User: The target is a polymerase nucleotidyl transferase domain-containing protein from Halobacteria.

Target sequence: MTTEYVTRRMSETADEALSDGAHETAASTFVERARSRHGDDVAELYVFGSTVRSEASGRSSDVDVLVVLRDDVEHDAVADSLRDIAYDVMLEYGPLVELHILSESTFERYRDEGNPFVRNVVAEGRAYA

Starting antibody Fv, numbered sequentially along each chain: VH: QVQLQESGPGLVKPSETLSLTCTVSGFPVSSYAMHWVRQAPGKGLEWLGVIGVGGEIRYNTPFTSRLTISVDTSKNQFSLKLSSVTAADTAVYYCARLPSAAFDHWGQGTLVTVSS VL: EIVLTQSPDFQSVTPKEKVTITCRASQSVFKILHWYQQKPDQSPKLLIKHASELISGIPSRFSGSGSGTDFTLTINSLEAEDAATYYCQQNLYLPATFGQGTKLEIK

Modelled complex:
């Protein structure tokens, strides 16, 4: 359900009913469009659970995505395009898609160093090759 | 070379419909989320609504019963209609493009005055 | 709806001074907070996106910082042409919202 009325109603109530179908549809749609438009630019892509914000400031995004970009791409241009895809997915389906974007060399260095964020995403996230 | 240009009547009578068109050049109108924003004289900026790349439309809550946004991809235009206008709708109306969640290009704005 | 509150509403400033404008969001917008400059009779102009990313062509005296709920726009050495009204804006959550504006005047 992606209509404005449904999306606004769910957002206003902080409705848990958004969590199942809309989140999965948002995640899969983002991945499909990112790979279709930027497949040659993306080395790795992971979907993982939304991190809970620690403050009383409200909720973080409903869908978290790590995108690893190949080192030989125009990083800022690809990142901007991915943010546009994420915004359009939010308009269509409701859930926010929070992007975490790393270069391939940074990702591999973090992985080699045992960086907690990268280690957890690789271990517990859903990889899309 | 990206350009946005608002056009339409500068004067609209109360209770009538305000109708504006944004003509876009330098990019296909269907490639970005397109927004309408207005600014009453001496006041701040007020977001009205958006049409997304996929065609999904969202309106700011006070306008949901009066506002219609549409796009004509063959003319590279998108449009706004606001029905049942009052003096409170007097404002400069802007169209704006949204890449990366920020409004990177705005039209020059067009003043619409609602008066008898 | 996310309310953005700017401070100050107005400031009269001398050229070459450092100017700081703040924006507080009623709830976290992470880094999805943008700054615009609007000169009289002109449309707004994007200066900074995502809290700190300076837009190409904007002078380096402009900078932004912050995340979550507290954000700052800084003009390190004010020029006369910087007299304008400045707005912060979020578009992470619908409806998109703007701060009330900060007017800078030269003097």

All structures and outcomes here are predictions rather than measurements.

Evaluate how VH G52V affects this binder.

Model: It probably falls far behind the starting design. VH G52, in CDR-H2, only grazes target D88 and L91, and with valine the complex cannot be placed reliably. There may be no room for a branched side chain so near the target helix.

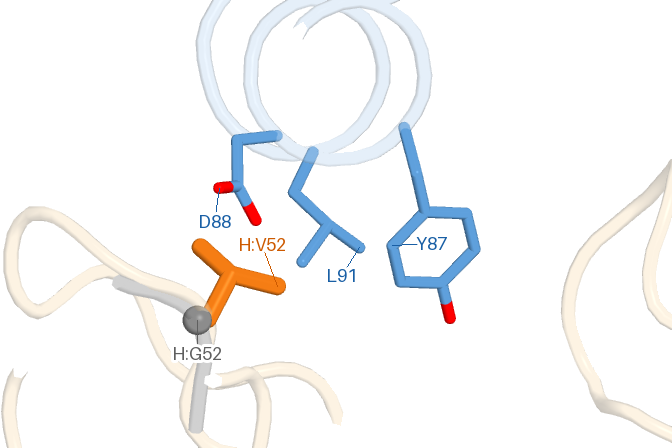
VH G52V overlaid on the earlier pose near target Y87, D88 and L91, with the old residue gray, the new one orange and the target blue. Only one of the repeated predictions is pictured each time, with dashes for its possible hydrogen bonds; some don't hold up in repeat predictions, and the text doesn't count them.

User: Were the binder to carry VH L98R, how would it fare?

Model: Likely far worse than the start. VH L98, in CDR-H3, rests against target Y87, whereas the arginine candidate has no dependable binding mode. A long, charged side chain presumably fits poorly where leucine meets the aromatic ring.

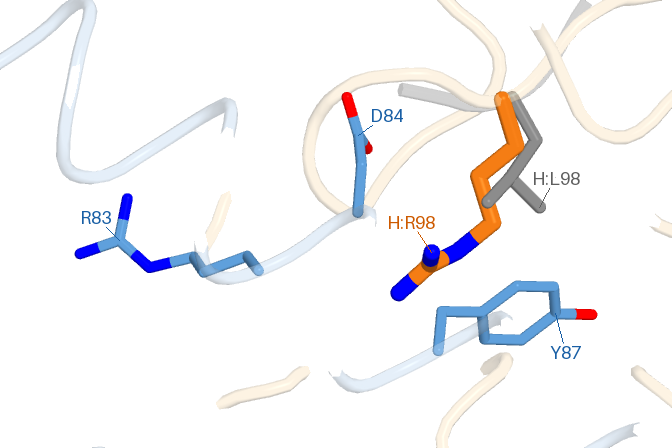
VH L98R overlaid on the earlier pose, with target R83, D84 and Y87.

User: I wonder how VH L98V affects recognition.

Model: Predicted recognition suffers greatly, again without a trustworthy arrangement. Valine is hydrophobic but shorter, and may not reach target Y87. Together, the two substitutions suggest that leucine's size and shape matter as well as its nonpolar character.

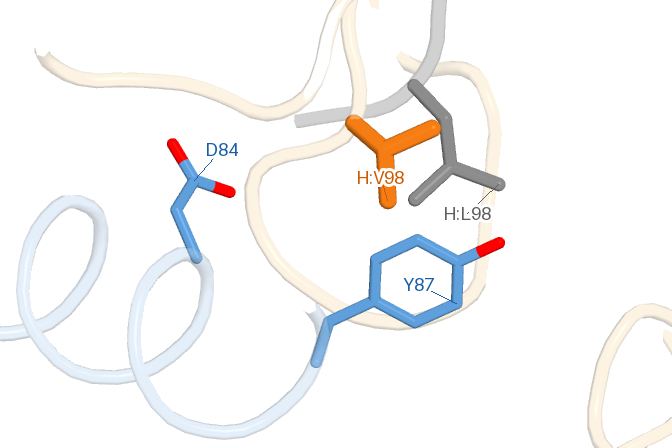
VH L98V with target D84 and Y87.

User: Evaluate VH R58N against the start.

Model: It probably underperforms by a wide margin. VH R58, in CDR-H2, lies against target L91 and hydrogen-bonds to its backbone. With asparagine, the binder's placement is uncertain. This short, neutral residue can donate hydrogen bonds, but may lack the necessary reach or charge.

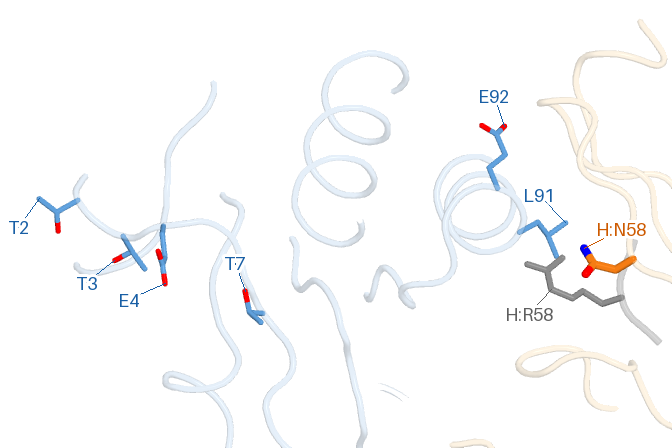
VH R58N with target residues including L91 and E92.

User: How would the binder fare with VL N91R?

Model: Likely much worse. VL N91, in CDR-L3, touches target Y87 and hydrogen-bonds to it. No convincing complex emerges with arginine, which may be too bulky for the space beside that ring.

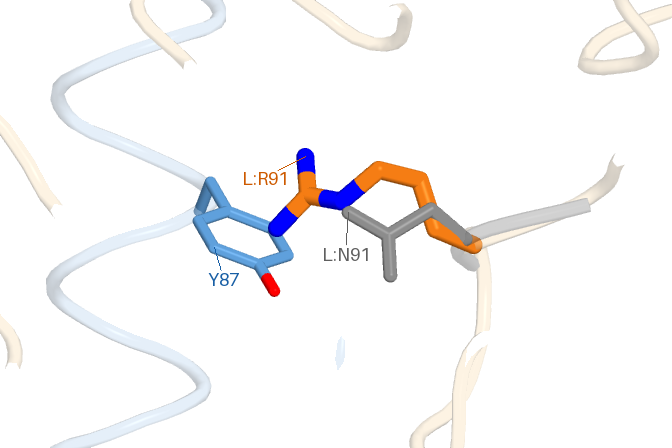
VL N91R overlaid on the earlier pose, with target Y87.

User: Help me understand what VH V53R does to recognition.

Model: Predicted recognition improves greatly, making this the best design so far. In CDR-H2, valine offers only a nonpolar surface to target D88, while arginine forms a salt bridge with it, a plausible source of the gain. The binder also shifts: VH R58 gains a hydrogen bond to the target M90 backbone, and VH V50 loses contact with target L91.

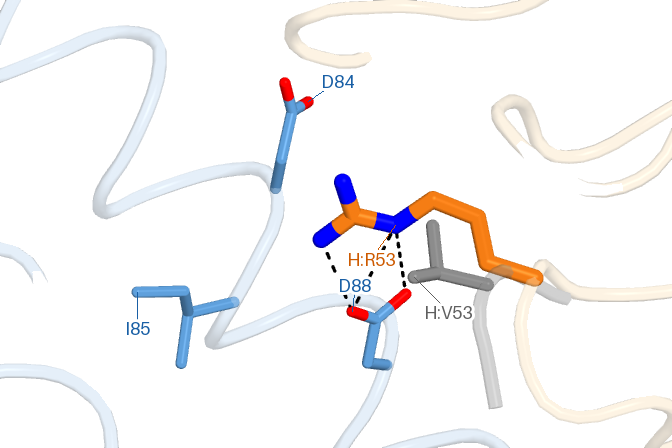
VH V53R with target D84, I85 and D88.

User: Keeping VH V53R, evaluate VH R58L.

Model: It probably does far worse than the best design so far. Leucine's side chain cannot make arginine's hydrogen bond to the target M90 backbone, and it finds no lasting contact. The binder moves, and VL N91 stops resting against target Y87. Hydrophobic bulk alone seems insufficient here.

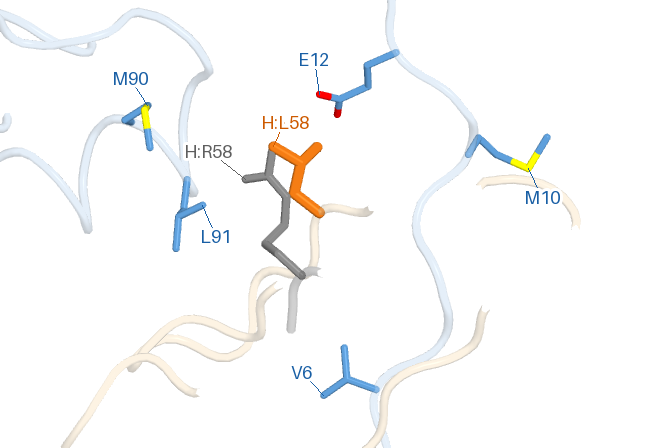
VH R58L with target residues including M90 and L91.

User: Were it to carry VH E56T instead, how would it fare?

Model: Likely on par, so the substitution is not kept. Both residues at this CDR-H2 position lie against target L91 and E92, and threonine removes a negative charge close to E92. As the binder resettles, VH V50 meets target L91, VH R53 meets target D84, and VH R58 switches its hydrogen bond from the target's M90 backbone to that of L91. These changes bring no clear net benefit.

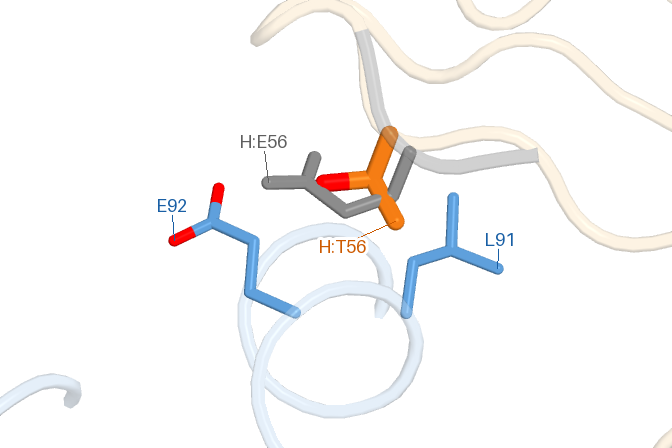
VH E56T with target L91 and E92.

User: What does VH S100Q do to recognition?

Model: Recognition is predicted to suffer. Like serine, glutamine at this CDR-H3 position touches target D80 and hydrogen-bonds through its own backbone to target D84. The binder shifts, but the unchanged contacts do not explain the decline.

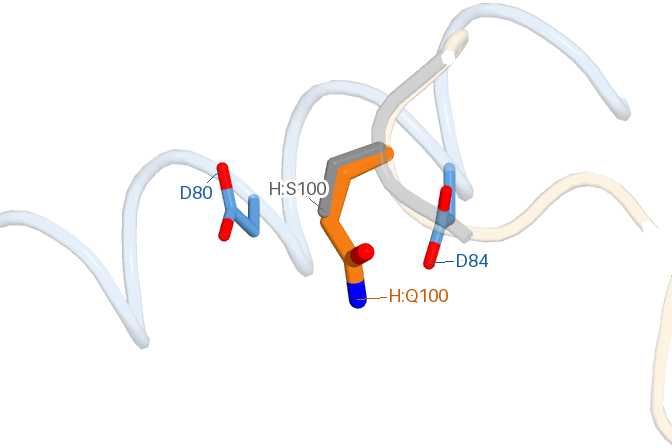
VH S100Q with target D80 and D84.

User: Evaluate VH S100R against the best design so far.

Model: It probably underperforms. Despite its complementary charge, arginine only skims target D80 and D84, and the backbone hydrogen bond to D84 disappears. VH R58 gains packing and a hydrogen bond with target L91, while VL N91 loses its packing with target Y87. Since glutamine also falls short, this site may prefer a small residue.

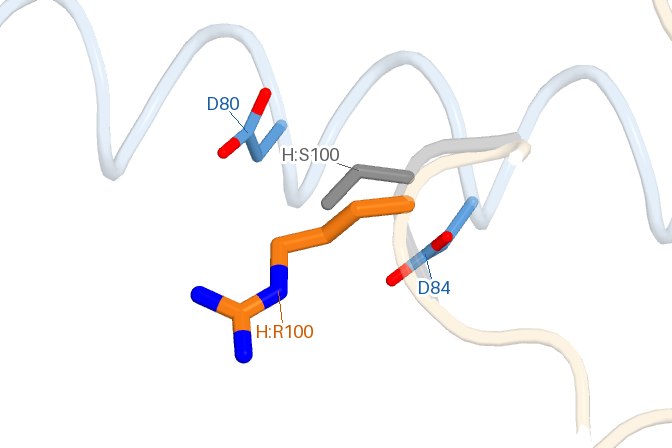
VH S100R with target D80 and D84.

User: How would the binder fare carrying VL L92A?

Model: Likely better, and this candidate becomes the best design so far. Leucine in CDR-L3 sits against target L96, whereas alanine merely brushes target M90 and L96. In the shifted complex, VH H35, V50 and R53 gain contacts with target Y87, L91 and D84, respectively. VH R58 loses its bond to the target M90 backbone, and VL N91 its packing with target Y87. Trimming the side chain may let VH settle more favorably against the helix.

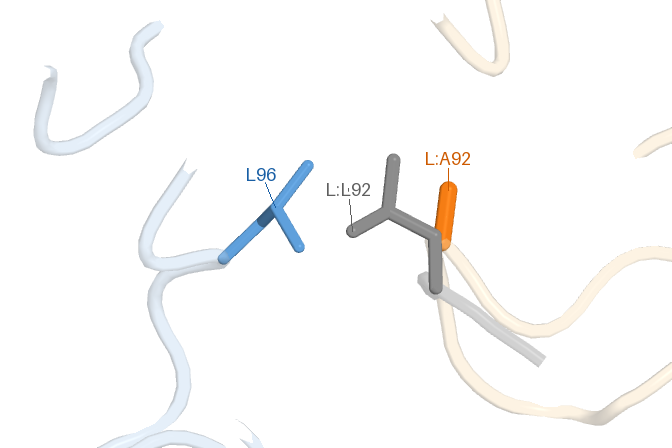
VL L92A with target L96, the old binder overlaid on the new pose.

User: With VH V53R and VL L92A in place, I wonder how VH E56T affects recognition.

Model: Predicted recognition is essentially the same, so glutamate stays. Threonine again preserves the contacts with target L91 and E92, though a shift separates VL I32 from target L96. The negative charge appears dispensable in both backgrounds.

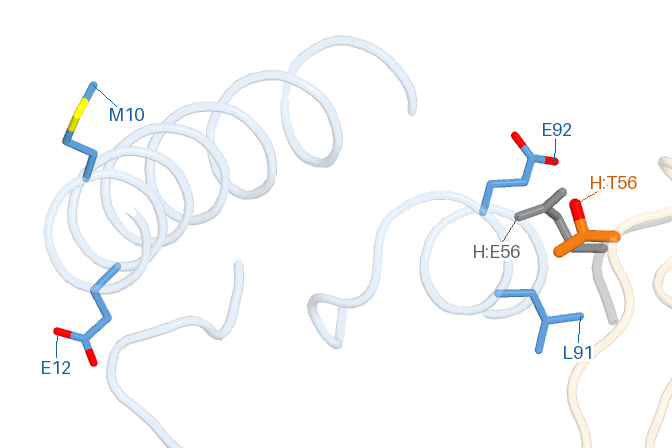
VH E56T with target M10, E12, L91 and E92.

User: Evaluate the effect of VH I57L.

Model: It probably matches the best design so far, and is not carried forward. Isoleucine in CDR-H2 grazes target R8, and leucine is just as loosely associated with target T7, R9 and S11. VH R53 loses its contact with target D84 at no evident cost. A conservative swap at such a peripheral position plausibly matters little.

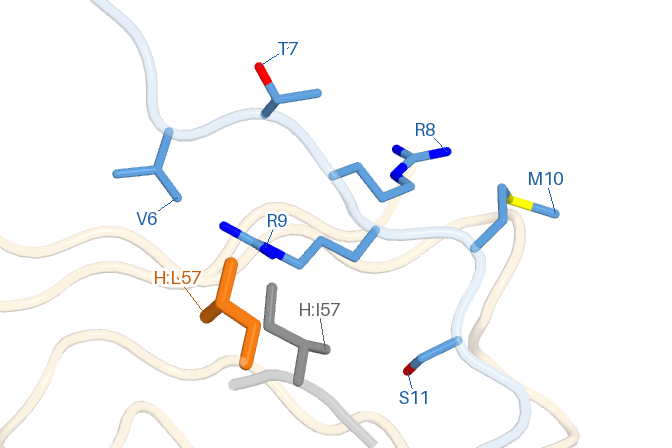
VH I57L with target V6 through S11.

User: Were the binder to carry VH R53Y, how would it compare?

Model: Likely worse. Arginine touches target D84 and forms a salt bridge with D88. Tyrosine lies against target D88, bonds to it through its own backbone and hydrogen-bonds to target R37, while VL L94 gains contact with target L91. These additions apparently do not make up for the charge pairing, which both tyrosine and valine lack.

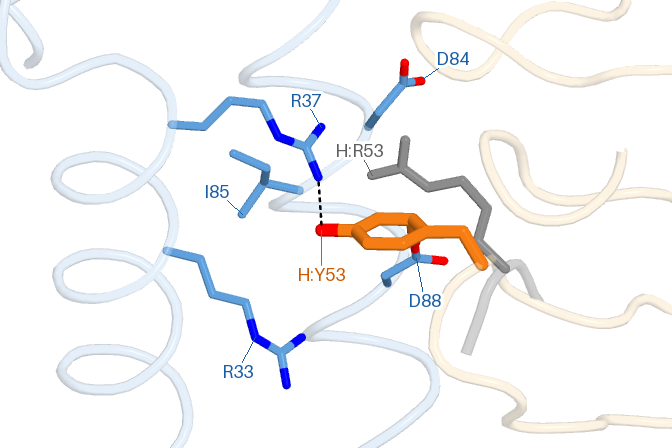
VH R53Y with target residues including R37, D84 and D88.

User: Help me understand the effect of VH R58K on recognition.

Model: Modelled recognition is about the same, and arginine stays. In this background, arginine touches target L91 and hydrogen-bonds to its backbone; lysine keeps only the packing as the binder shifts. Given the asparagine and leucine results, a long, positively charged side chain may matter more than that particular bond.

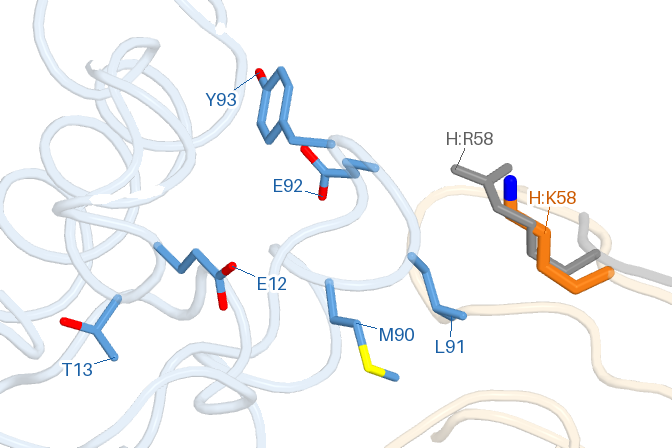
VH R58K with target residues including M90, L91 and E92.

User: Evaluate how VH G54D affects the binder.

Model: It probably matches the best design so far, so it is not kept. Glycine at this CDR-H2 position has no persistent target contact. Aspartate forms a salt bridge with target R33 but also approaches the target's acidic D88 and E92, so attraction and repulsion may cancel. The accompanying shift costs VH S100 its packing with target R83.

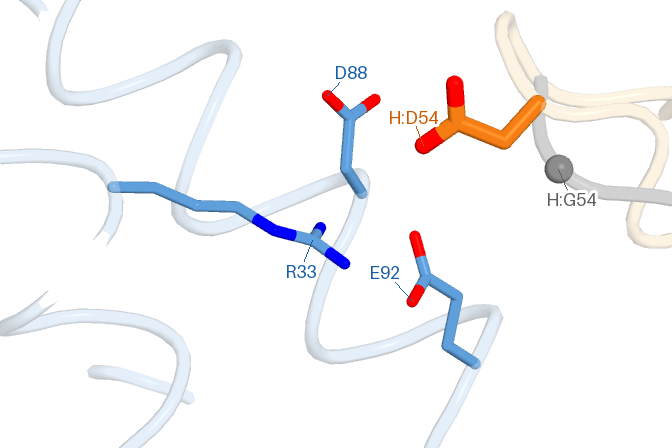
VH G54D with target R33, D88 and E92.

User: Which design comes out best, and what does this target want from a binder?

Model: The best carries VH V53R and VL L92A. It is predicted to be far better than the start, with a confidently modelled interface.

Its sequence: VH: QVQLQESGPGLVKPSETLSLTCTVSGFPVSSYAMHWVRQAPGKGLEWLGVIGRGGEIRYNTPFTSRLTISVDTSKNQFSLKLSSVTAADTAVYYCARLPSAAFDHWGQGTLVTVSS VL: EIVLTQSPDFQSVTPKEKVTITCRASQSVFKILHWYQQKPDQSPKLLIKHASELISGIPSRFSGSGSGTDFTLTINSLEAEDAATYYCQQNAYLPATFGQGTKLEIK

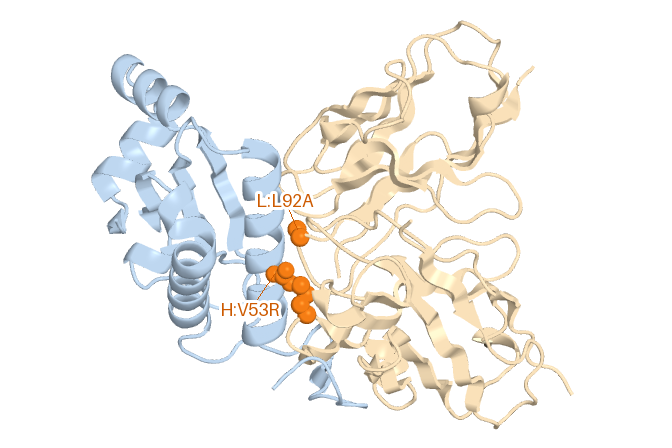
The whole final complex, with the target pale blue, the binder pale orange and the VH V53R and VL L92A side chains as orange spheres.

The predictions favor a close fit along the target helix from D80 to E92. Target Y87 is met by VH A33, H35 and L98, and target L91 by VH V50, E56 and R58. VL K49 and E53 form salt bridges with target D80 and R83, respectively, while VL F30, I32 and Y93 cover target L96, although no candidate tests those VL positions.

In VH, the favored choices are arginine at 53 to pair with target D88, leucine at 98, a long positive side chain at 58, glycine at 52 and a small serine at 100. In VL, they are asparagine over arginine at 91 and alanine over leucine at 92. VH 54, 56 and 57 tolerate the substitutions tried.

The predictions argue against adding bulk at VH 52, VH 100 or VL 91, shortening or charging VH L98, and removing the positive charge at VH 53 or 58. Although the helix is acidic, added positive charge appears to help only where it has room to reach a partner.